The target is the bacterial large ribosomal subunit protein uL24.

Target sequence: MKVKIRKGDRVIVISGKDKGKTGEVIRVIPEKGRVVVHGVNLRIKHQAQTQSRGRTIPAAKVEFEAPIHISNVMLVDPKDGKGTRVRIQRKDGKVIRISARTGTPIDK

Starting minibinder sequence: DEGDFESESEAVTFYLAYLRSLARQDPEIRRLLRLAVEGPEAEARRAFEELASEARMPPYLQRDVFAELQ

In silico complex, binder last:
Amino acid sequence: MKVKIRKGDRVIVISGKDKGKTGEVIRVIPEKGRVVVHGVNLRIKHQAQTQSRGRTIPAAKVEFEAPIHISNVMLVDPKDGKGTRVRIQRKDGKVIRISARTGTPIDK
Amino acid sequence: DEGDFESESEAVTFYLAYLRSLARQDPEIRRLLRLAVEGPEAEARRAFEELASEARMPPYLQRDVFAELQ
């Protein structure tokens, strides 16, 4: 069973053009198996000038993080900063994610 | 809805970023965005409708973008 990535998690990119980058998960798209990670898969879209309420909104270049598939990331071990698999520990009826590499809790 | 996006998920992510960009530049858009995020449902929905118009957001994206602000 794969460990569920959550908003706020730190992840490292393990494949593709952003391999080696780390960042915080800012959005999870569970139905597509994708996440948005701060600073990863950056795109720029040029937005045209518009008129609104009697004023001009200028054209802009909007930088944003496009979604990436969860298979391209791993959770980051908080102790050594490297990607890790996790194991599940049940404590007080709650699921705690533990780094398989160091035994360090991912969840505080 | 087309051309520039590889997926609906990418388009939603773009429009969230675009609204934040506009809010940095425009106090009224900033007020509307705060209301859309934090306001009571009826007020948040009305504020979002104005934001969608300001951003020229395609209608098919509006439900998903609003849901992400909640």

All structures and outcomes here are computed predictions, with no laboratory measurement behind them.

The binder mutation E10V is predicted to be neutral, so the starting design remains the reference, the best design so far and the parent of the next mutant. In helix 1, E10 lies against target F64, A66 and P67. Valine keeps F64 and P67, while binder S9 picks up target I29. The acid at position 10 therefore seems dispensable in this background.

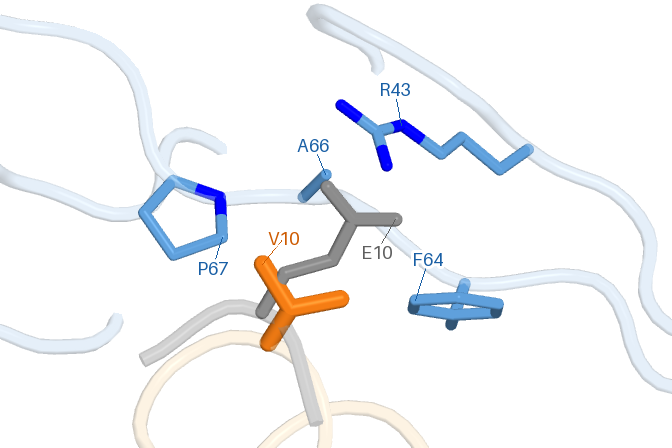
E10V beside target R43, F64, A66 and P67, with the old side chain in gray, the new one in orange and target residues in blue. Here and below, any dashes link polar atoms that lie close in one sampled model; the text goes by what most predictions agree on, which may be fewer bonds.

T13Q, also in helix 1, is predicted to be advantageous and becomes the reference. Threonine hydrogen-bonds to target R27 and touches target V36 and F64, whereas glutamine keeps only the V36 contact. A longer, unbranched side chain may suit the helix better, but the contacts themselves do not explain the gain.

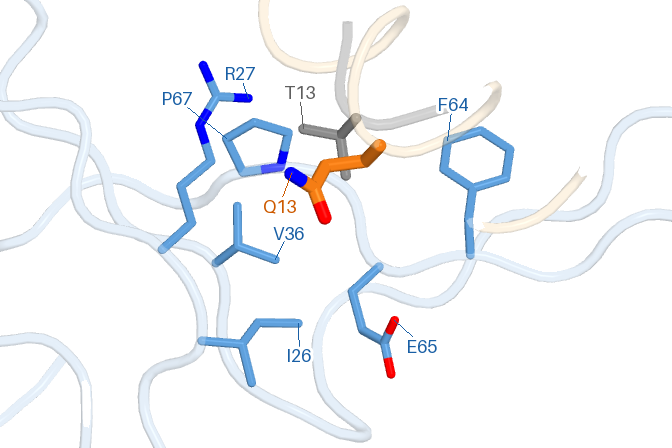
T13Q with target I26, R27, V36 and F64.

F5V/E10D/F14Y is a large predicted loss and is not kept. Binder loop residue 5 moves from target K45 to K32. The shorter acid at position 10 keeps a salt bridge to target R43 and adds one to R34, but leaves the nonpolar patch of F64, A66 and P67. Binder Y14 still rests on target K45, V62 and F64, and hydrogen-bonds to Q47. The new polar contacts may be poor compensation for lost packing, though no single mutation can be blamed.

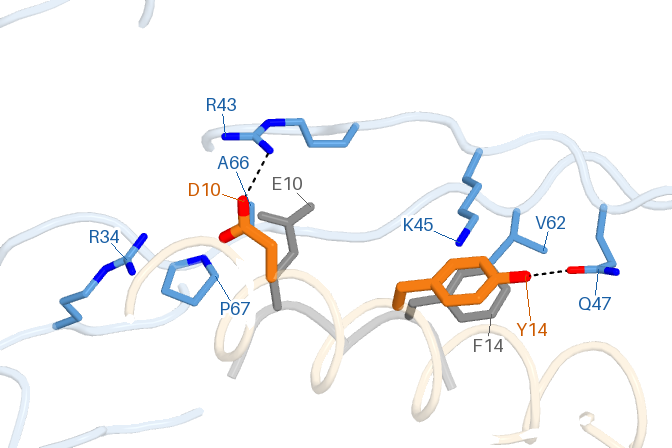
F14Y and E10D among target R34, R43, K45, Q47, V62, A66 and P67.

Q13T/A17G/P59G is predicted to be severely damaging. The binder can no longer be placed reliably on the target. In the reference, Q13 touches target V36, A17 touches target F64, and P59 in helix 4 has no consistent partner. Besides undoing the earlier gain, the mutant puts two flexible glycines into helices, which could loosen the fold.

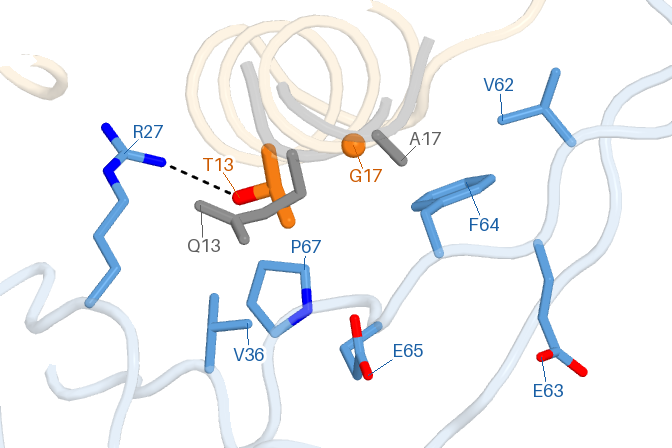
Q13T and A17G near target R27, V36, V62 and F64.

For F14S, the prediction is a large loss. The F14 ring extends from helix 1 onto the target's strands, where it meets K45, Q47, V62 and F64. With serine, the bound arrangement becomes uncertain. A small polar side chain probably cannot cover this broad, partly hydrophobic surface.

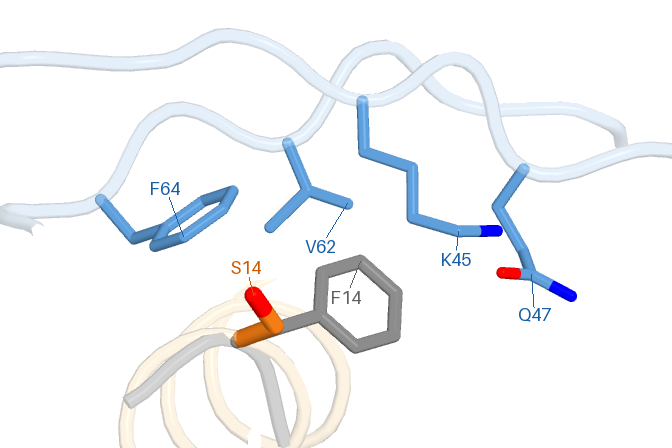
F14S, overlaid on the reference pose, with target K45, Q47, V62 and F64.

Y18S is predicted to be tolerated, and the reference stays the same. The helix 1 tyrosine lies against target Q47 and V62, while serine hydrogen-bonds to Q47. Other contacts shift: binder Q13 gains target F64 and binder L22 gains target Q47, while binder R56 lets go of target T50 and Q51. These adjustments may roughly balance the missing ring.

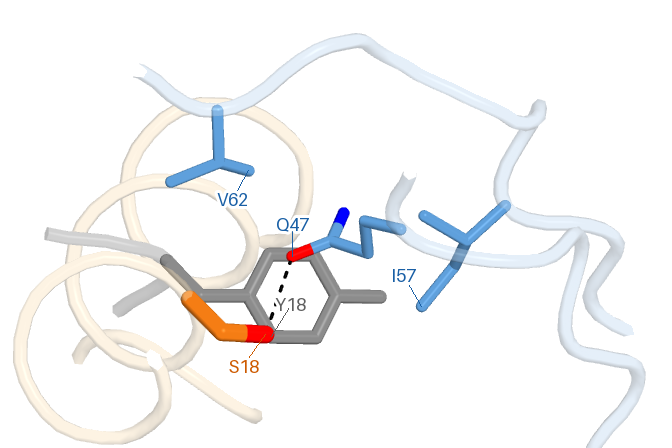
Y18S next to target Q47, I57 and V62.

E10H/S53A/R56L is predicted to be deleterious. Histidine gives up the salt bridge to target R43 and the packing on A66 and P67, and only grazes F64. In helix 3, A53 gains a backbone hydrogen bond to target S52. In the following loop, L56 keeps target T50 but loses arginine's hydrogen bond to the backbone of target Q51. The losses at position 10 are a plausible cause, but cannot be separated from the other changes.

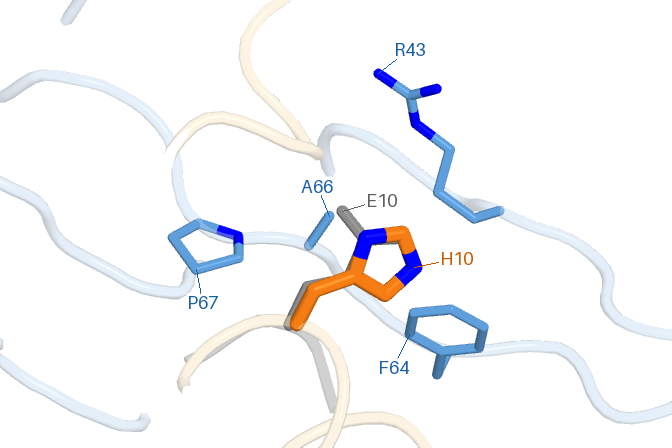
E10H facing target R43, F64, A66 and P67.

Q13M is predicted to be neutral and is not carried forward. Methionine keeps target V36 and also reaches I26, a natural partner for a nonpolar chain. Elsewhere, binder E28 gains a salt bridge to target R53, binder E54 loses one to target R55, and binder E10 leaves target P67. Position 13 appears to accept a long side chain whether or not it is polar.

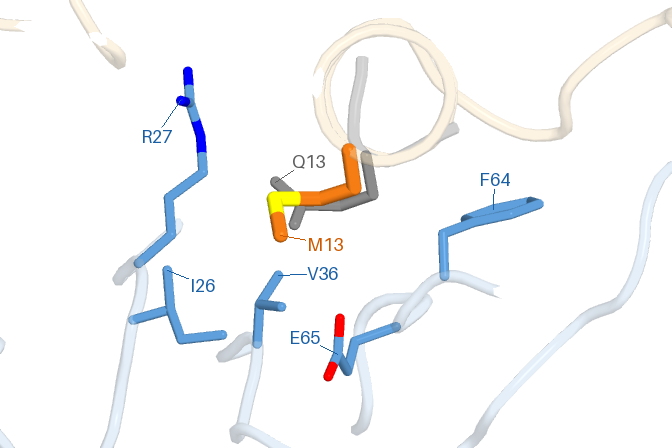
Q13M with target I26, R27, V36 and F64.

F14Q brings a large predicted loss. The ring's contacts with target K45, Q47, V62 and F64 give way to a complex with no dependable geometry. Glutamine is longer than serine, but its amide seems no better as a substitute for a flat hydrophobic face.

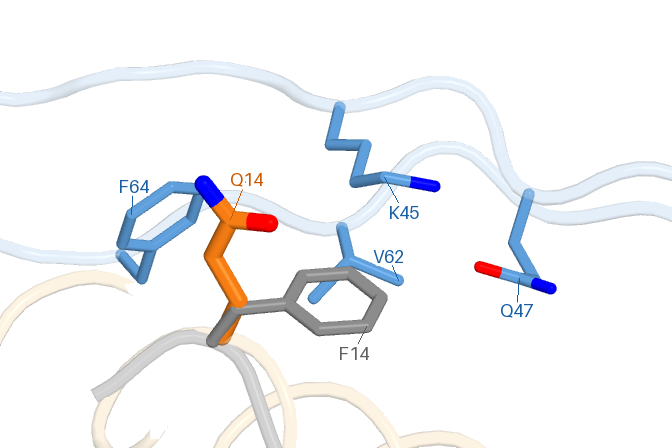
F14Q, superimposed on the reference pose, beside target K45, Q47, V62 and F64.

Y18H is predicted to be damaging. Histidine touches the same target residues as tyrosine, Q47 and V62, so the contacts do not account for the result. Since serine is tolerated here, smaller size alone is an unlikely reason.

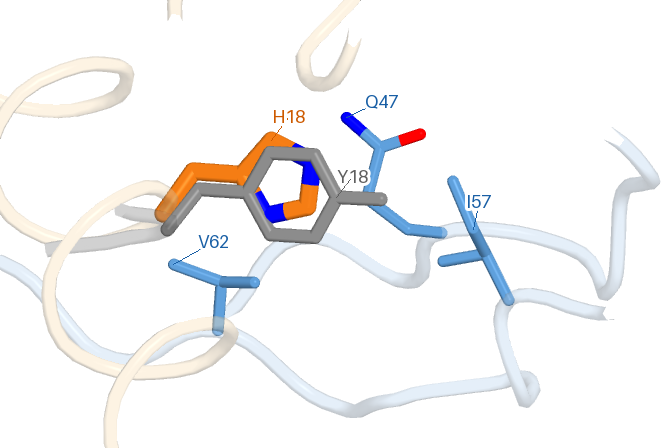
Y18H alongside target Q47, I57 and V62.

D4E/F14L/A17R is predicted to be strongly deleterious. In the reference, loop residue D4 forms a salt bridge with target K45, and F14 and A17 both touch target F64. The mutant's placement is too uncertain to assign contacts. Given the single mutants at position 14, losing the ring is a likely contributor, although a bulky arginine at 17 could also interfere.

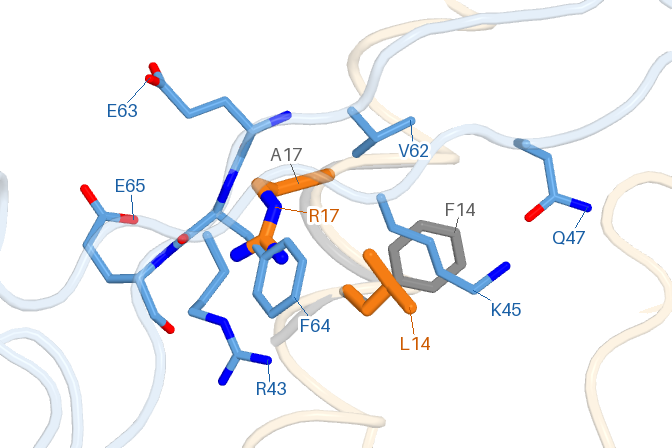
F14L and A17R, laid over the reference pose, near target K45, Q47, V62, F64 and E65.

E54L, in helix 3, is predicted to be beneficial and joins T13Q in the reference. Glutamate hydrogen-bonds to target S52 and pairs with R55, whereas leucine only brushes target T50, S52, R55 and I57. Meanwhile, binder Q13 gains a hydrogen bond to target R27, and binder L22 meets target I57. Leucine's own contacts are light, so the benefit may come from a small change in how the binder sits.

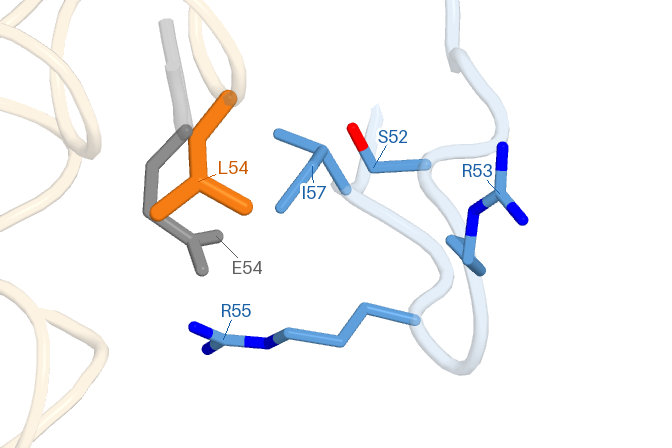
E54L near target S52, R53, R55 and I57.

On this new reference, F14V is predicted to be highly damaging. Where phenylalanine spans target K45, Q47, V62 and F64, valine leaves the binder without a well-defined position. Hydrophobicity alone appears insufficient, perhaps because valine is too short to reach across the patch.

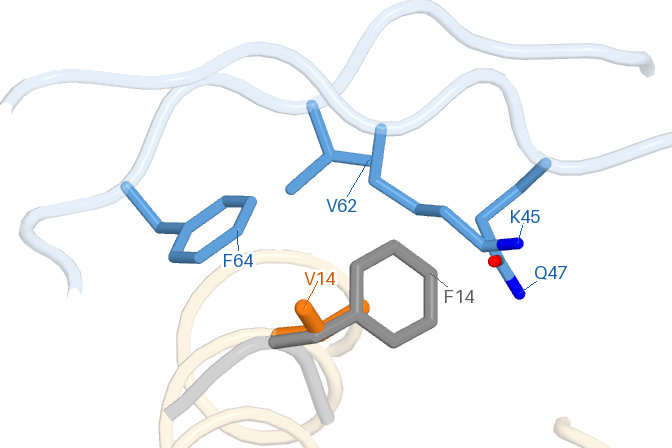
F14V with target K45, Q47, V62 and F64.

S9D/S21Q/R56G is a predicted gain, and all three mutations enter the reference. In helix 1, S9 only skims the target, but D9 forms salt bridges with target R27 and K32 and rests against I29. Farther along, Q21 replaces a faint contact with target A60 by a hydrogen bond to the backbone of target K61. G56 retains little of arginine's contact with target T50, but binder S53 now hydrogen-bonds to target S52, and binder L54 makes a backbone hydrogen bond to target T50. Binder L22 loses target I57. An acid between two basic residues is an appealing explanation, but the credit belongs to the set.

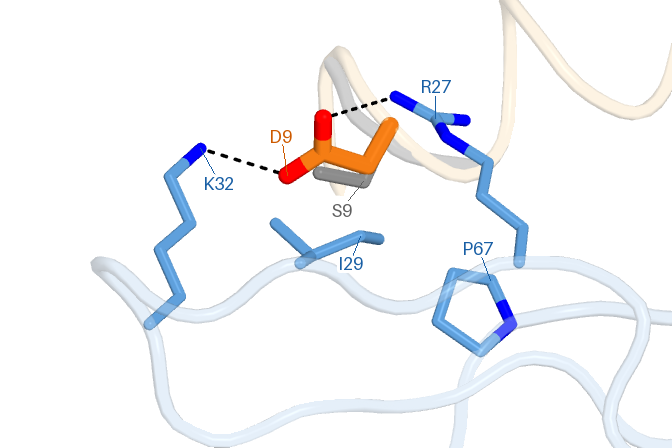
S9D among target R27, I29, K32 and P67.

Q13M, repeated in this background, is again predicted to be neutral, so glutamine stays. Methionine trades the hydrogen bond to target R27 for contact with I26 and keeps V36. The polar and nonpolar options seem to be worth about the same.

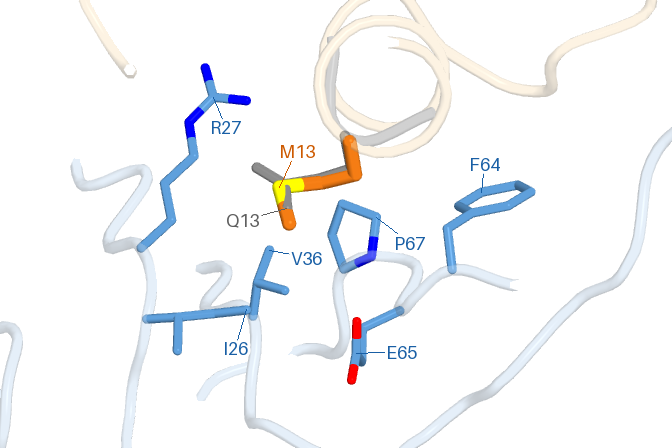
Q13M beside target I26, R27, V36 and F64.

F14R is predicted to be deleterious. Arginine still lies on target K45 and F64 and hydrogen-bonds to Q47, but loses V62. Binder F5, E6 and E10 also lose their respective contacts with target K45, R43 and F64, while binder Y15, L22 and L54 gain others. Arginine's long chain and flat tip may imitate part of the ring, which would explain a milder loss than serine, glutamine or valine gives on earlier references.

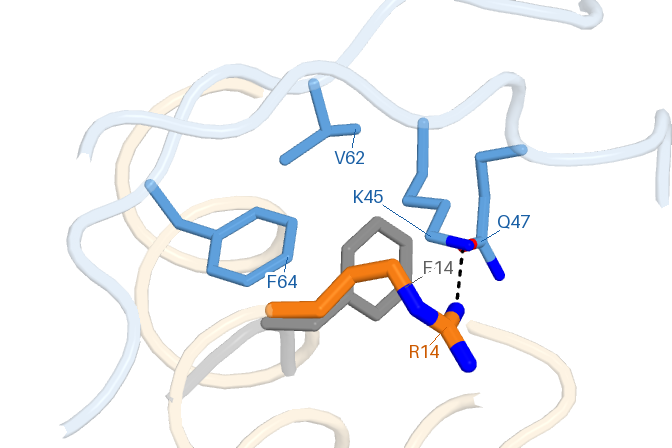
F14R against target K45, Q47, V62 and F64.

Q21V is predicted to be tolerated, leaving the reference unchanged. The hydrogen bond to the backbone of target K61 is exchanged for nonpolar contact with target V62, and binder L22 regains target I57. That hydrogen bond thus appears replaceable by packing.

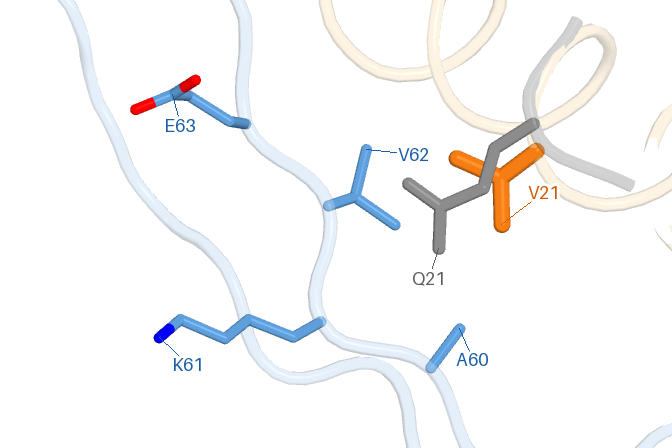
Q21V next to target A60, K61, V62 and E63.

E10H/A17R/E68K is a large predicted loss. Binder H10 keeps target A66 and P67 but loses F64 and the R43 salt bridge. Binder R17 stays on target F64 and adds a salt bridge to E65. In helix 4, E68K turns a salt bridge with target R27 into a close approach of like charges, and binder D9 and V12 lose their contacts with R27 as well. Repulsion there probably contributes, although none of these mutations is tested alone.

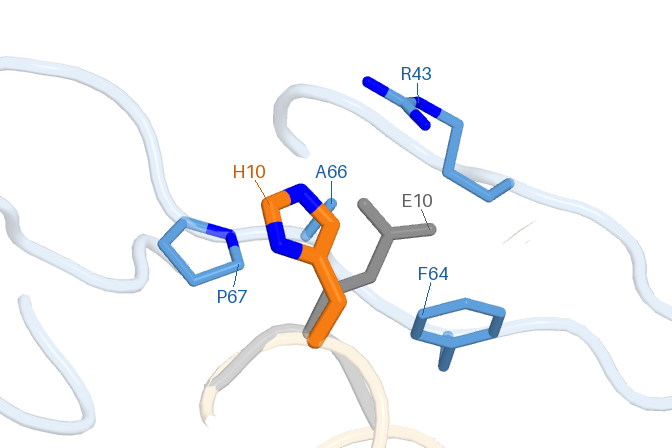
E10H with target R43, F64, A66 and P67.

The best design overall is S9D/T13Q/S21Q/E54L/R56G, a large predicted gain over the start, with a confidently modelled interface.

Final sequence: DEGDFESEDEAVQFYLAYLRQLARQDPEIRRLLRLAVEGPEAEARRAFEELASLAGMPPYLQRDVFAELQ

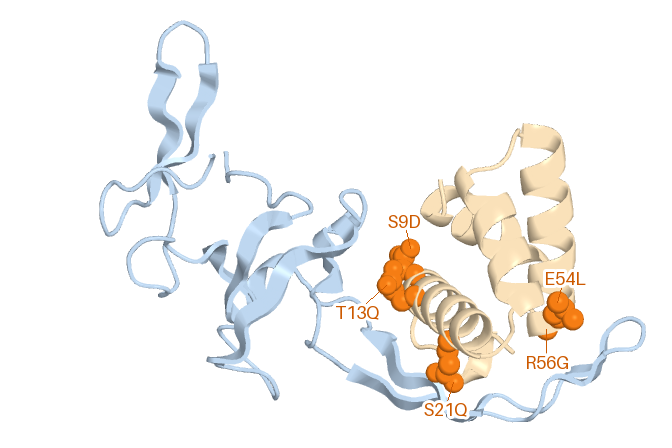
The whole final complex, with the target in pale blue, the binder in pale orange and the side chains that differ from the start as orange spheres.

The predictions favor a binder that lays helix 1 across the target's strands, with phenylalanine at position 14 covering target K45, Q47, V62 and F64. Next to it, binder A17 also touches target F64, though its replacements appear only in combined mutants. Position 13 does better with a long, unbranched glutamine or methionine against target V36 than with threonine. Position 18 accepts tyrosine or serine, and position 21 glutamine or valine. At position 54, near target S52 and R55, leucine is preferred to glutamate.

Around this core, the favored design meets the target's basic residues with acids: binder D9 and E68 at target R27, D9 also at target K32, and binder E6 and E10 at target R43. The value of each pair is not isolated, and valine is tolerated at position 10 in the starting design. The predictions argue against replacing binder F14 and against histidine at 18. Less firmly, because the evidence comes from combined mutants, they also disfavor glycines in the helices, histidine or aspartate at 10, arginine at 17, and a positive charge facing target R27.